# Designing a nanobody against bacterial ribosomal protein uS17

The target, bacterial small ribosomal subunit protein uS17: MPRKRLTGIVVSDKMDKTVVVAVEKLVQHPLYKKYVKRTKKYHAHDERNECKIGDVVEIEETRPLSKTKRWRVVRIIQRFEPERVVKEKEDIQEEIEAVEGKGGVES

The starting nanobody, numbered sequentially along its chain: QVQLQESGGGLVQPGGSLRLSCAASGDTLSLIHMGWYRQSPGKQRELVATINSLGLPNHVYSVKGRFTISRENAKNAWYLQMNSLKPEDTGVYYCHAIDMYSRESWGQGTQVTVSS

Backbone model:
Amino acid sequence: MPRKRLTGIVVSDKMDKTVVVAVEKLVQHPLYKKYVKRTKKYHAHDERNECKIGDVVEIEETRPLSKTKRWRVVRIIQRFEPERVVKEKEDIQEEIEAVEGKGGVES
Amino acid sequence: QVQLQESGGGLVQPGGSLRLSCAASGDTLSLIHMGWYRQSPGKQRELVATINSLGLPNHVYSVKGRFTISRENAKNAWYLQMNSLKPEDTGVYYCHAIDMYSRESWGQGTQVTVSS
Repeated sequence: MPRKRLTGIVVSDKMDKTVVVAVEKLVQHPLYKKYVKRTKKYHAHDERNECKIGDVVEIEETRPLSKTKRWRVVRIIQRFEPERVVKEKEDIQEEIEAVEGKGGVES
Repeated sequence: QVQLQESGGGLVQPGGSLRLSCAASGDTLSLIHMGWYRQSPGKQRELVATINSLGLPNHVYSVKGRFTISRENAKNAWYLQMNSLKPEDTGVYYCHAIDMYSRESWGQGTQVTVSS
């Protein structure tokens, strides 16, 4: 059988080699016949811990890796922060240290 | 699938402002990720800013503090407010969307020219 693929947004990256992916689906309301969004969360394997909250990812169905982990991340379609080196926080910290070490003046 | 149409481009002096709009039509409920790219002559198309269906925006470092992406769900529209424009911001700006089926859609582009 072809392996099923889903697209979603990473909503948790706190676990080692595992991310939680929120997958939105359109479900037709049985009474109003309009489509509404429903969100389901999936645990997906992220072998290299590359996914971060906000990333748009594609996950693929696989053999069970645990009781709840039947999916793996197969690609990151769009990184939430494509220049994600912790530069913004680190740059701010470095700037504070430089000011304190130089008496509050930057050249 | 969706169709995307940009508007709001033009000629502006350095330090000026422009607001780009992207209007989506078609299967807009399927969208989970939206963004703006730009392409300068002779260069590859590059990401400028993104916003997802959770409402989380992001901007590349070169435009942080100057550009702001926003979303208006009721109108199926996204905006790029561009302030403090520089000549290096010159290029064709494309809106971009990704849906829940991993399908990408692109607008036709709008020209932004920042010149004295």

All structures and binding outcomes here are computed predictions, not experimental measurements.

## CDR2 and CDR1 against the target's loop and strands

The first design changes binder asparagine 58 to lysine in CDR2, and predicted affinity stays about the same. Both side chains lie against target Phe80 and Glu81, but only asparagine hydrogen-bonds to the Phe80 backbone. That bond seems dispensable, or lysine makes up for it. The starting sequence remains the baseline, the best design so far.

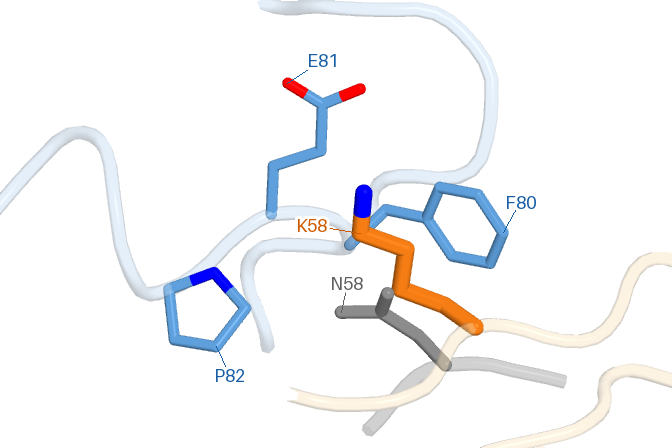
Binder asparagine 58 (gray) to lysine (orange), with target Phe80, Glu81 and Pro82 (blue). The close-ups each come from a single predicted structure, whose polar contacts are dashed; the text counts only contacts that most of the models share.

With CDR1 leucine 29 changed to phenylalanine, predicted binding is weaker. Leucine rests against target Leu26 and Tyr35 and forms a backbone hydrogen bond with target Lys37. The new design cannot be placed reliably on the target, so a poor fit of the rigid ring is only a guess.

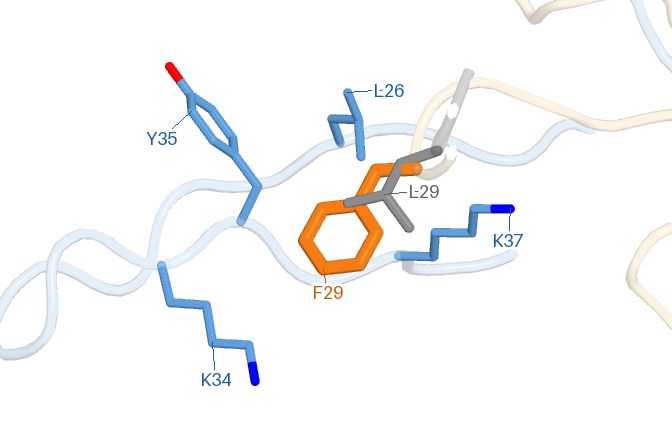
Binder leucine 29 to phenylalanine, with target Leu26, Tyr35 and Lys37.

Changing isoleucine 32 to histidine, also in CDR1, makes predicted affinity fall sharply. Isoleucine sits against target Thr7, whereas histidine yields no trustworthy arrangement of the complex. A polar ring may be a poor substitute for a branched hydrocarbon here.

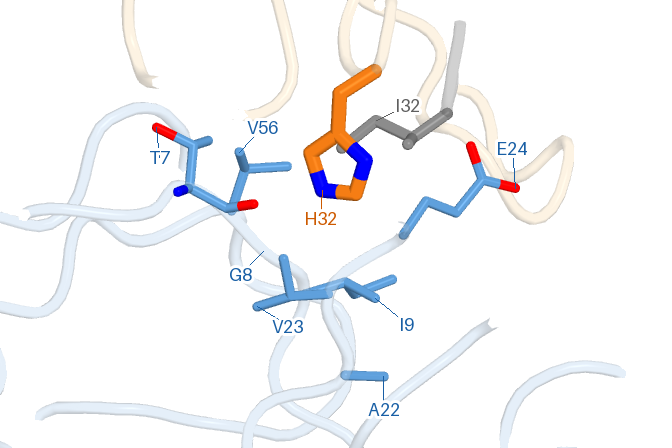
Binder isoleucine 32 to histidine, with target Thr7, Ile9, Glu24 and Val56.

## CDR3 near target Thr7, CDR2 near target Phe80

The change of serine 102 to alanine in CDR3 is predicted to improve binding. Serine hydrogen-bonds to target Thr7 and Glu58, while alanine only grazes these and target Arg75 and Ile77. A hydroxyl must shed water to enter an interface, and its bonds here may not repay that cost. This design becomes the baseline.

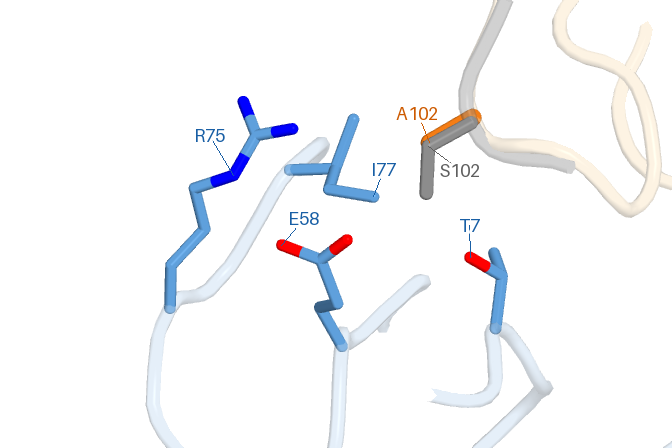
Binder serine 102 to alanine, with target Thr7, Glu58, Arg75 and Ile77.

When CDR2 proline 57 changes to alanine, predicted affinity rises. Either residue only brushes target Phe80, but binder Tyr61 now settles against target Glu83. Proline restricts the backbone, so removing it may let the neighboring segment adjust. Ala57 joins Ala102 in the baseline.

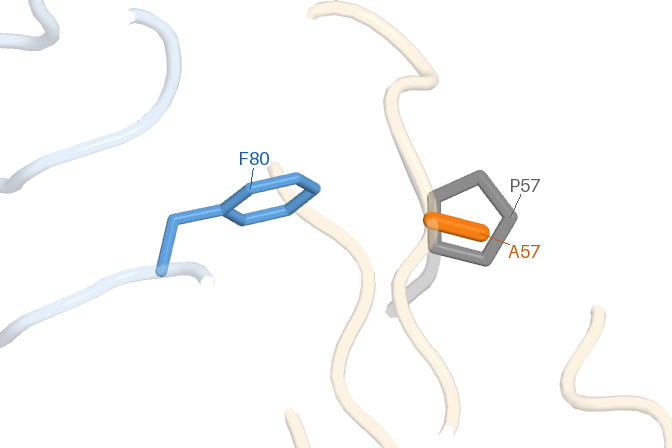
Binder proline 57 to alanine, with target Phe80.

## CDR1 and CDR3 across the target's strands

Changing CDR1 leucine 31 to valine leaves predicted binding essentially unchanged. Leucine skims target Glu24 and Lys37, and valine skims only Lys37, so there seems little to lose by shortening it. The baseline keeps leucine.

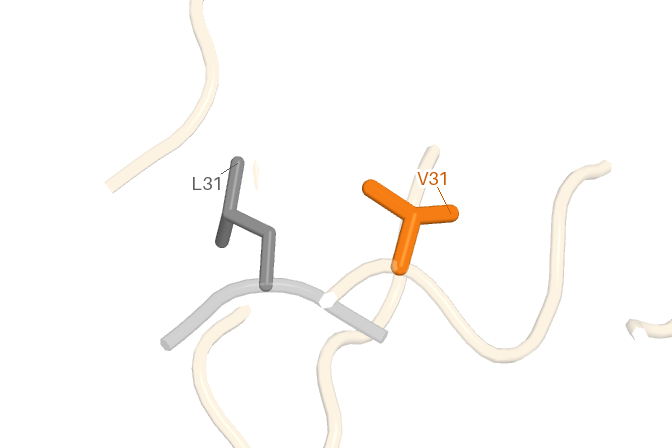
Binder leucine 31 to valine, with no target residue near enough to draw.

A design changing binder leucine 29 to tryptophan is predicted to bind much worse. Tryptophan preserves the contact with target Leu26 and the backbone bond to target Lys37, but binder Met100 loses its hold on target Lys25 and Leu26. The bulky ring may disturb CDR3, which shares this patch with CDR1.

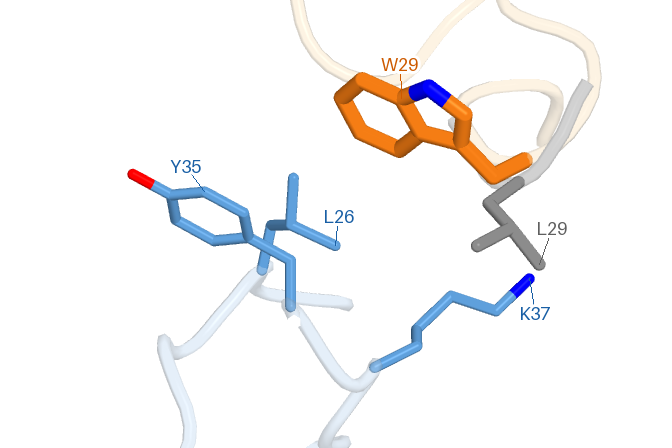
Binder leucine 29 to tryptophan, with target Leu26, Tyr35 and Lys37.

With CDR1 histidine 33 changed to asparagine, predicted affinity increases. Histidine contacts target Val56 and Gln78, while asparagine retains only Val56. Binder Thr50 now hydrogen-bonds to target Gln78 and meets target Phe80, and binder Ile32 regains target Thr7, although binder Tyr61 loses its packing against target Glu83. The smaller side chain may make room for Thr50 to engage. Asn33 enters the baseline.

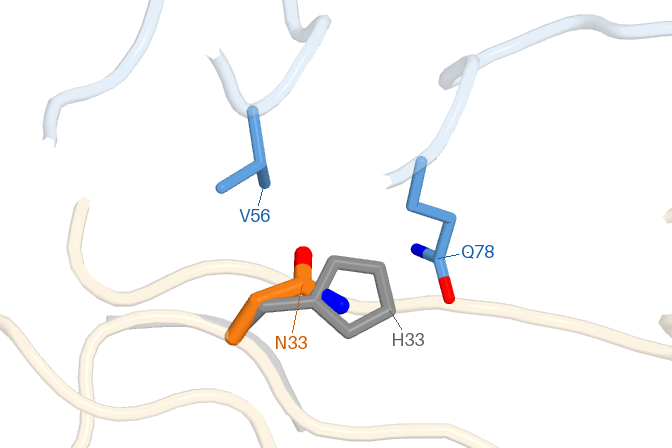
Binder histidine 33 to asparagine, with target Val56 and Gln78.

Next, binder isoleucine 32 changes to methionine, and predicted binding is far weaker. Methionine reaches beyond target Thr7 to Gly8 and Val56. Meanwhile binder Thr50 trades its hydrogen bond with target Gln78 for simple packing and leaves target Phe80. Extra contact at one position may thus cost a better fit nearby.

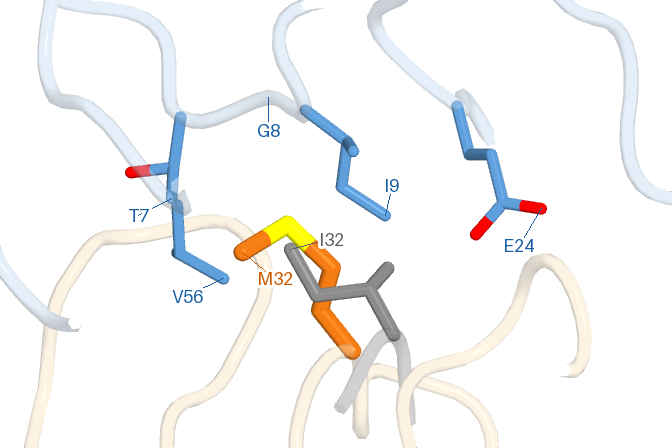
Binder isoleucine 32 to methionine, with target Thr7, Gly8 and Val56.

Changing CDR3 methionine 100 to glutamine makes predicted affinity decrease greatly. Methionine lies along target Glu24, Lys25 and Leu26, whereas glutamine makes a backbone hydrogen bond with target Thr7 instead. Binder Leu29 loses its bond to target Lys37, and binder Thr50 loses target Gln78 and Phe80. New contacts from binder Ile32 to target Val56 and binder Tyr61 to target Glu83 do not compensate. The patch probably prefers a nonpolar chain to an amide.

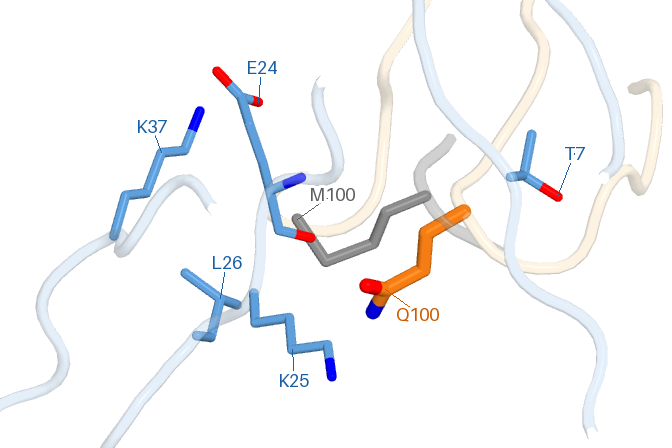
Binder methionine 100 to glutamine, with target Thr7, Glu24, Lys25 and Leu26.

The change of binder leucine 31 to proline is predicted to impair binding severely. Leucine's light contacts vanish, along with the bond from binder Leu29 to target Lys37 and both contacts of binder Thr50. Binder Ser30, Ile32 and Leu56 pick up target Lys37, Val56 and Glu95, respectively. Since valine is tolerated here, proline's constrained backbone probably reshapes CDR1.

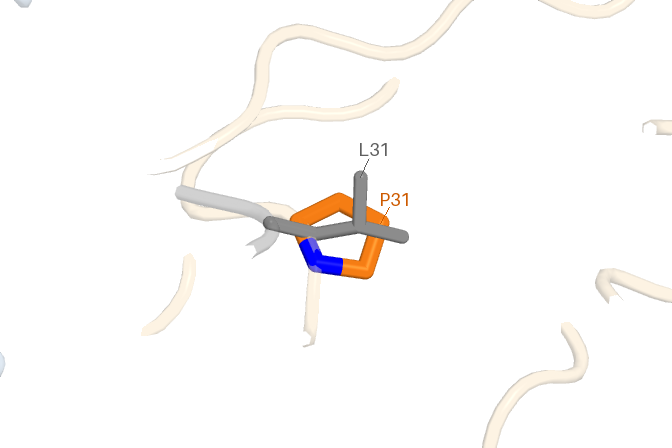
Binder leucine 31 to proline, with the old binder overlaid on the new pose and no target residue near enough to draw.

## Around target Ile77 and Gln78

When CDR3 glutamate 104 changes to phenylalanine, predicted affinity falls. Both residues lean on target Ile77, so the ring finds no new partner, and binder Thr50 slips off target Phe80. Glutamate's charge may suit nearby target Arg75, but the contacts do not establish this.

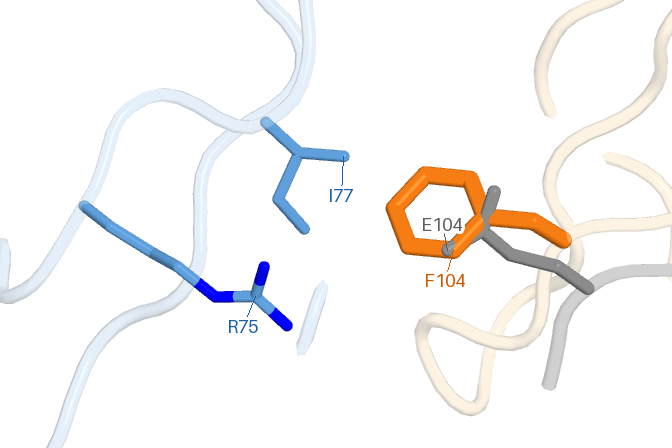
Binder glutamate 104 to phenylalanine, with target Arg75 and Ile77.

With binder asparagine 33 changed to isoleucine, the design is predicted to bind far worse. Contact with target Val56 persists, but binder Thr50 loses target Gln78 and Phe80, and binder Tyr61 loses its backbone bond with target Glu83. Taken with histidine, this suggests the position suits something both small and polar.

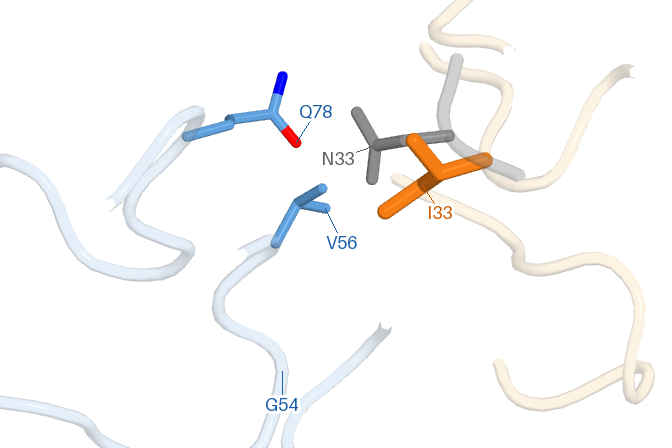
Binder asparagine 33 to isoleucine, with target Gly54, Val56 and Gln78.

## The loops facing target Leu26 and Gln78

Changing CDR1 serine 30 to aspartate weakens predicted binding. Both residues make only glancing contact with target Leu26, yet binder Thr50 loses target Gln78 and Phe80. The local contacts do not explain how the added charge would cause this.

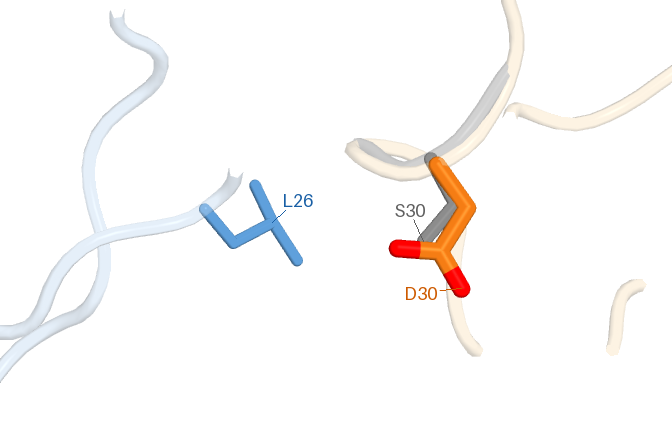
Binder serine 30 to aspartate, with target Leu26.

For binder leucine 31 to methionine, predicted affinity holds roughly steady. A backbone hydrogen bond with target Lys37 replaces faint contacts with target Glu24 and Lys37. As with valine, the side chain appears to matter little, and leucine stays.

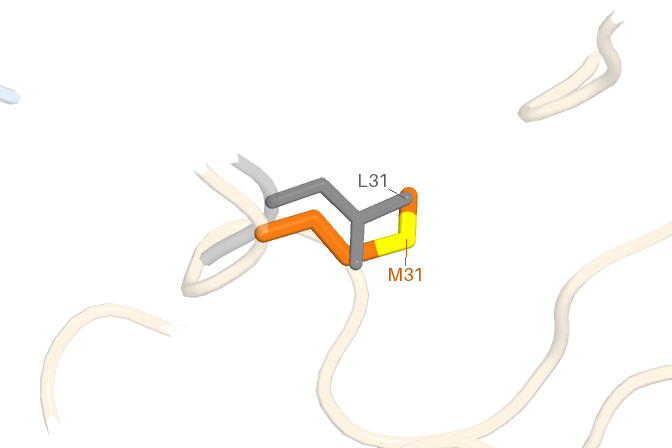
Binder leucine 31 to methionine, with no target residue near enough to draw.

When binder methionine 100 changes to lysine, predicted affinity falls steeply. Like glutamine, lysine exchanges packing along target Glu24, Lys25 and Leu26 for a backbone bond with target Thr7, with the same gains at binder Ile32 and Tyr61. Binder Thr50 loses both partners, and binder Ala102 loses the packing it has by now against target Thr7. Length and flexibility seem insufficient without a nonpolar tip.

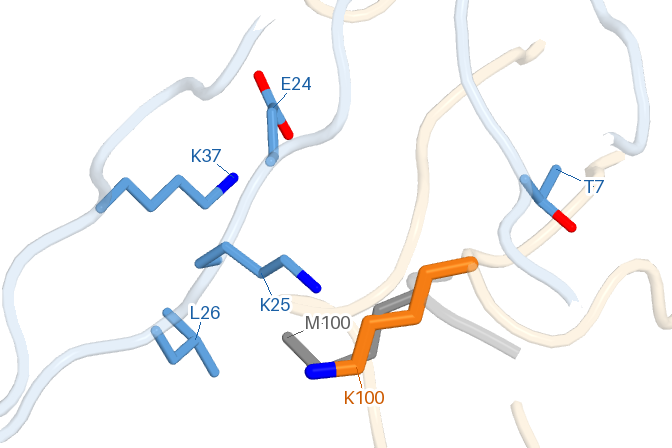
Binder methionine 100 to lysine, with target Thr7, Glu24, Lys25 and Leu26.

Changing CDR3 histidine 96 to isoleucine gives much weaker predicted binding. Histidine lightly touches target Gln78, while isoleucine has no stable partner. Binder Tyr61 gains packing against target Glu83, but binder Thr50 loses both contacts and binder Ile98 leaves target Val56. Histidine may help position its neighbors despite making little contact itself.

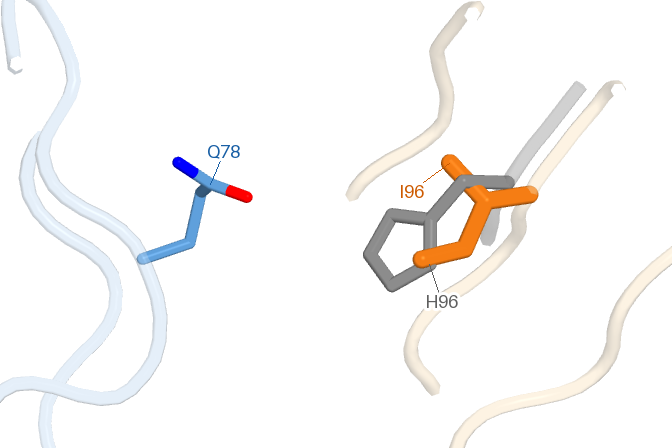
Binder histidine 96 to isoleucine, with target Gln78.

## The whole interface

The best design combines histidine 33 to asparagine, proline 57 to alanine and serine 102 to alanine. It is predicted to bind far better than the start, with a confidently modelled interface.

Its sequence: QVQLQESGGGLVQPGGSLRLSCAASGDTLSLINMGWYRQSPGKQRELVATINSLGLANHVYSVKGRFTISRENAKNAWYLQMNSLKPEDTGVYYCHAIDMYARESWGQGTQVTVSS

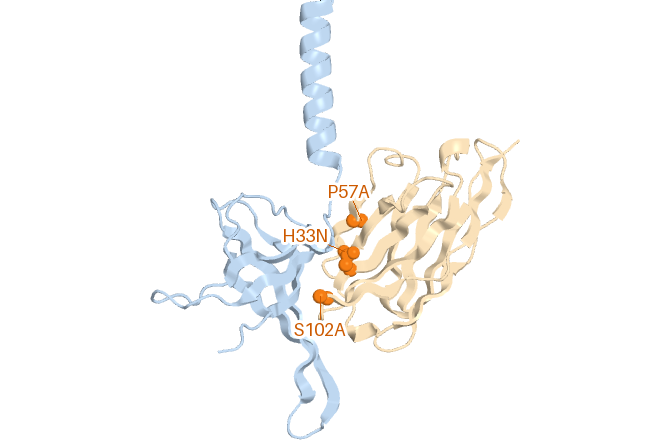
The final complex, with the target pale blue, the binder pale orange and the changed side chains Asn33, Ala57 and Ala102 as orange spheres.

The predictions favor nonpolar, nonaromatic side chains on the target's strands: binder Leu29 against target Leu26, Ile32 against target Thr7, and Met100 along target Glu24 to Leu26. They favor a small polar residue at binder position 33, and alanine over the original residues at 57 and 102. They also favor keeping binder Thr50 bonded to target Gln78 and against target Phe80, an arrangement disturbed in many designs with weaker predicted binding. Binder Tyr37 and Ile98 also meet target Gln78, and binder Asn52 and Leu54 cover target Ile9, though neither these nor Thr50 are varied directly.

On the binder, the predictions disfavor aromatic rings at 29, histidine or methionine at 32, polar or charged ends at 100, isoleucine at 33 or 96, aspartate at 30 and phenylalanine at 104. Position 58 tolerates lysine, and position 31 accepts valine or methionine but not proline.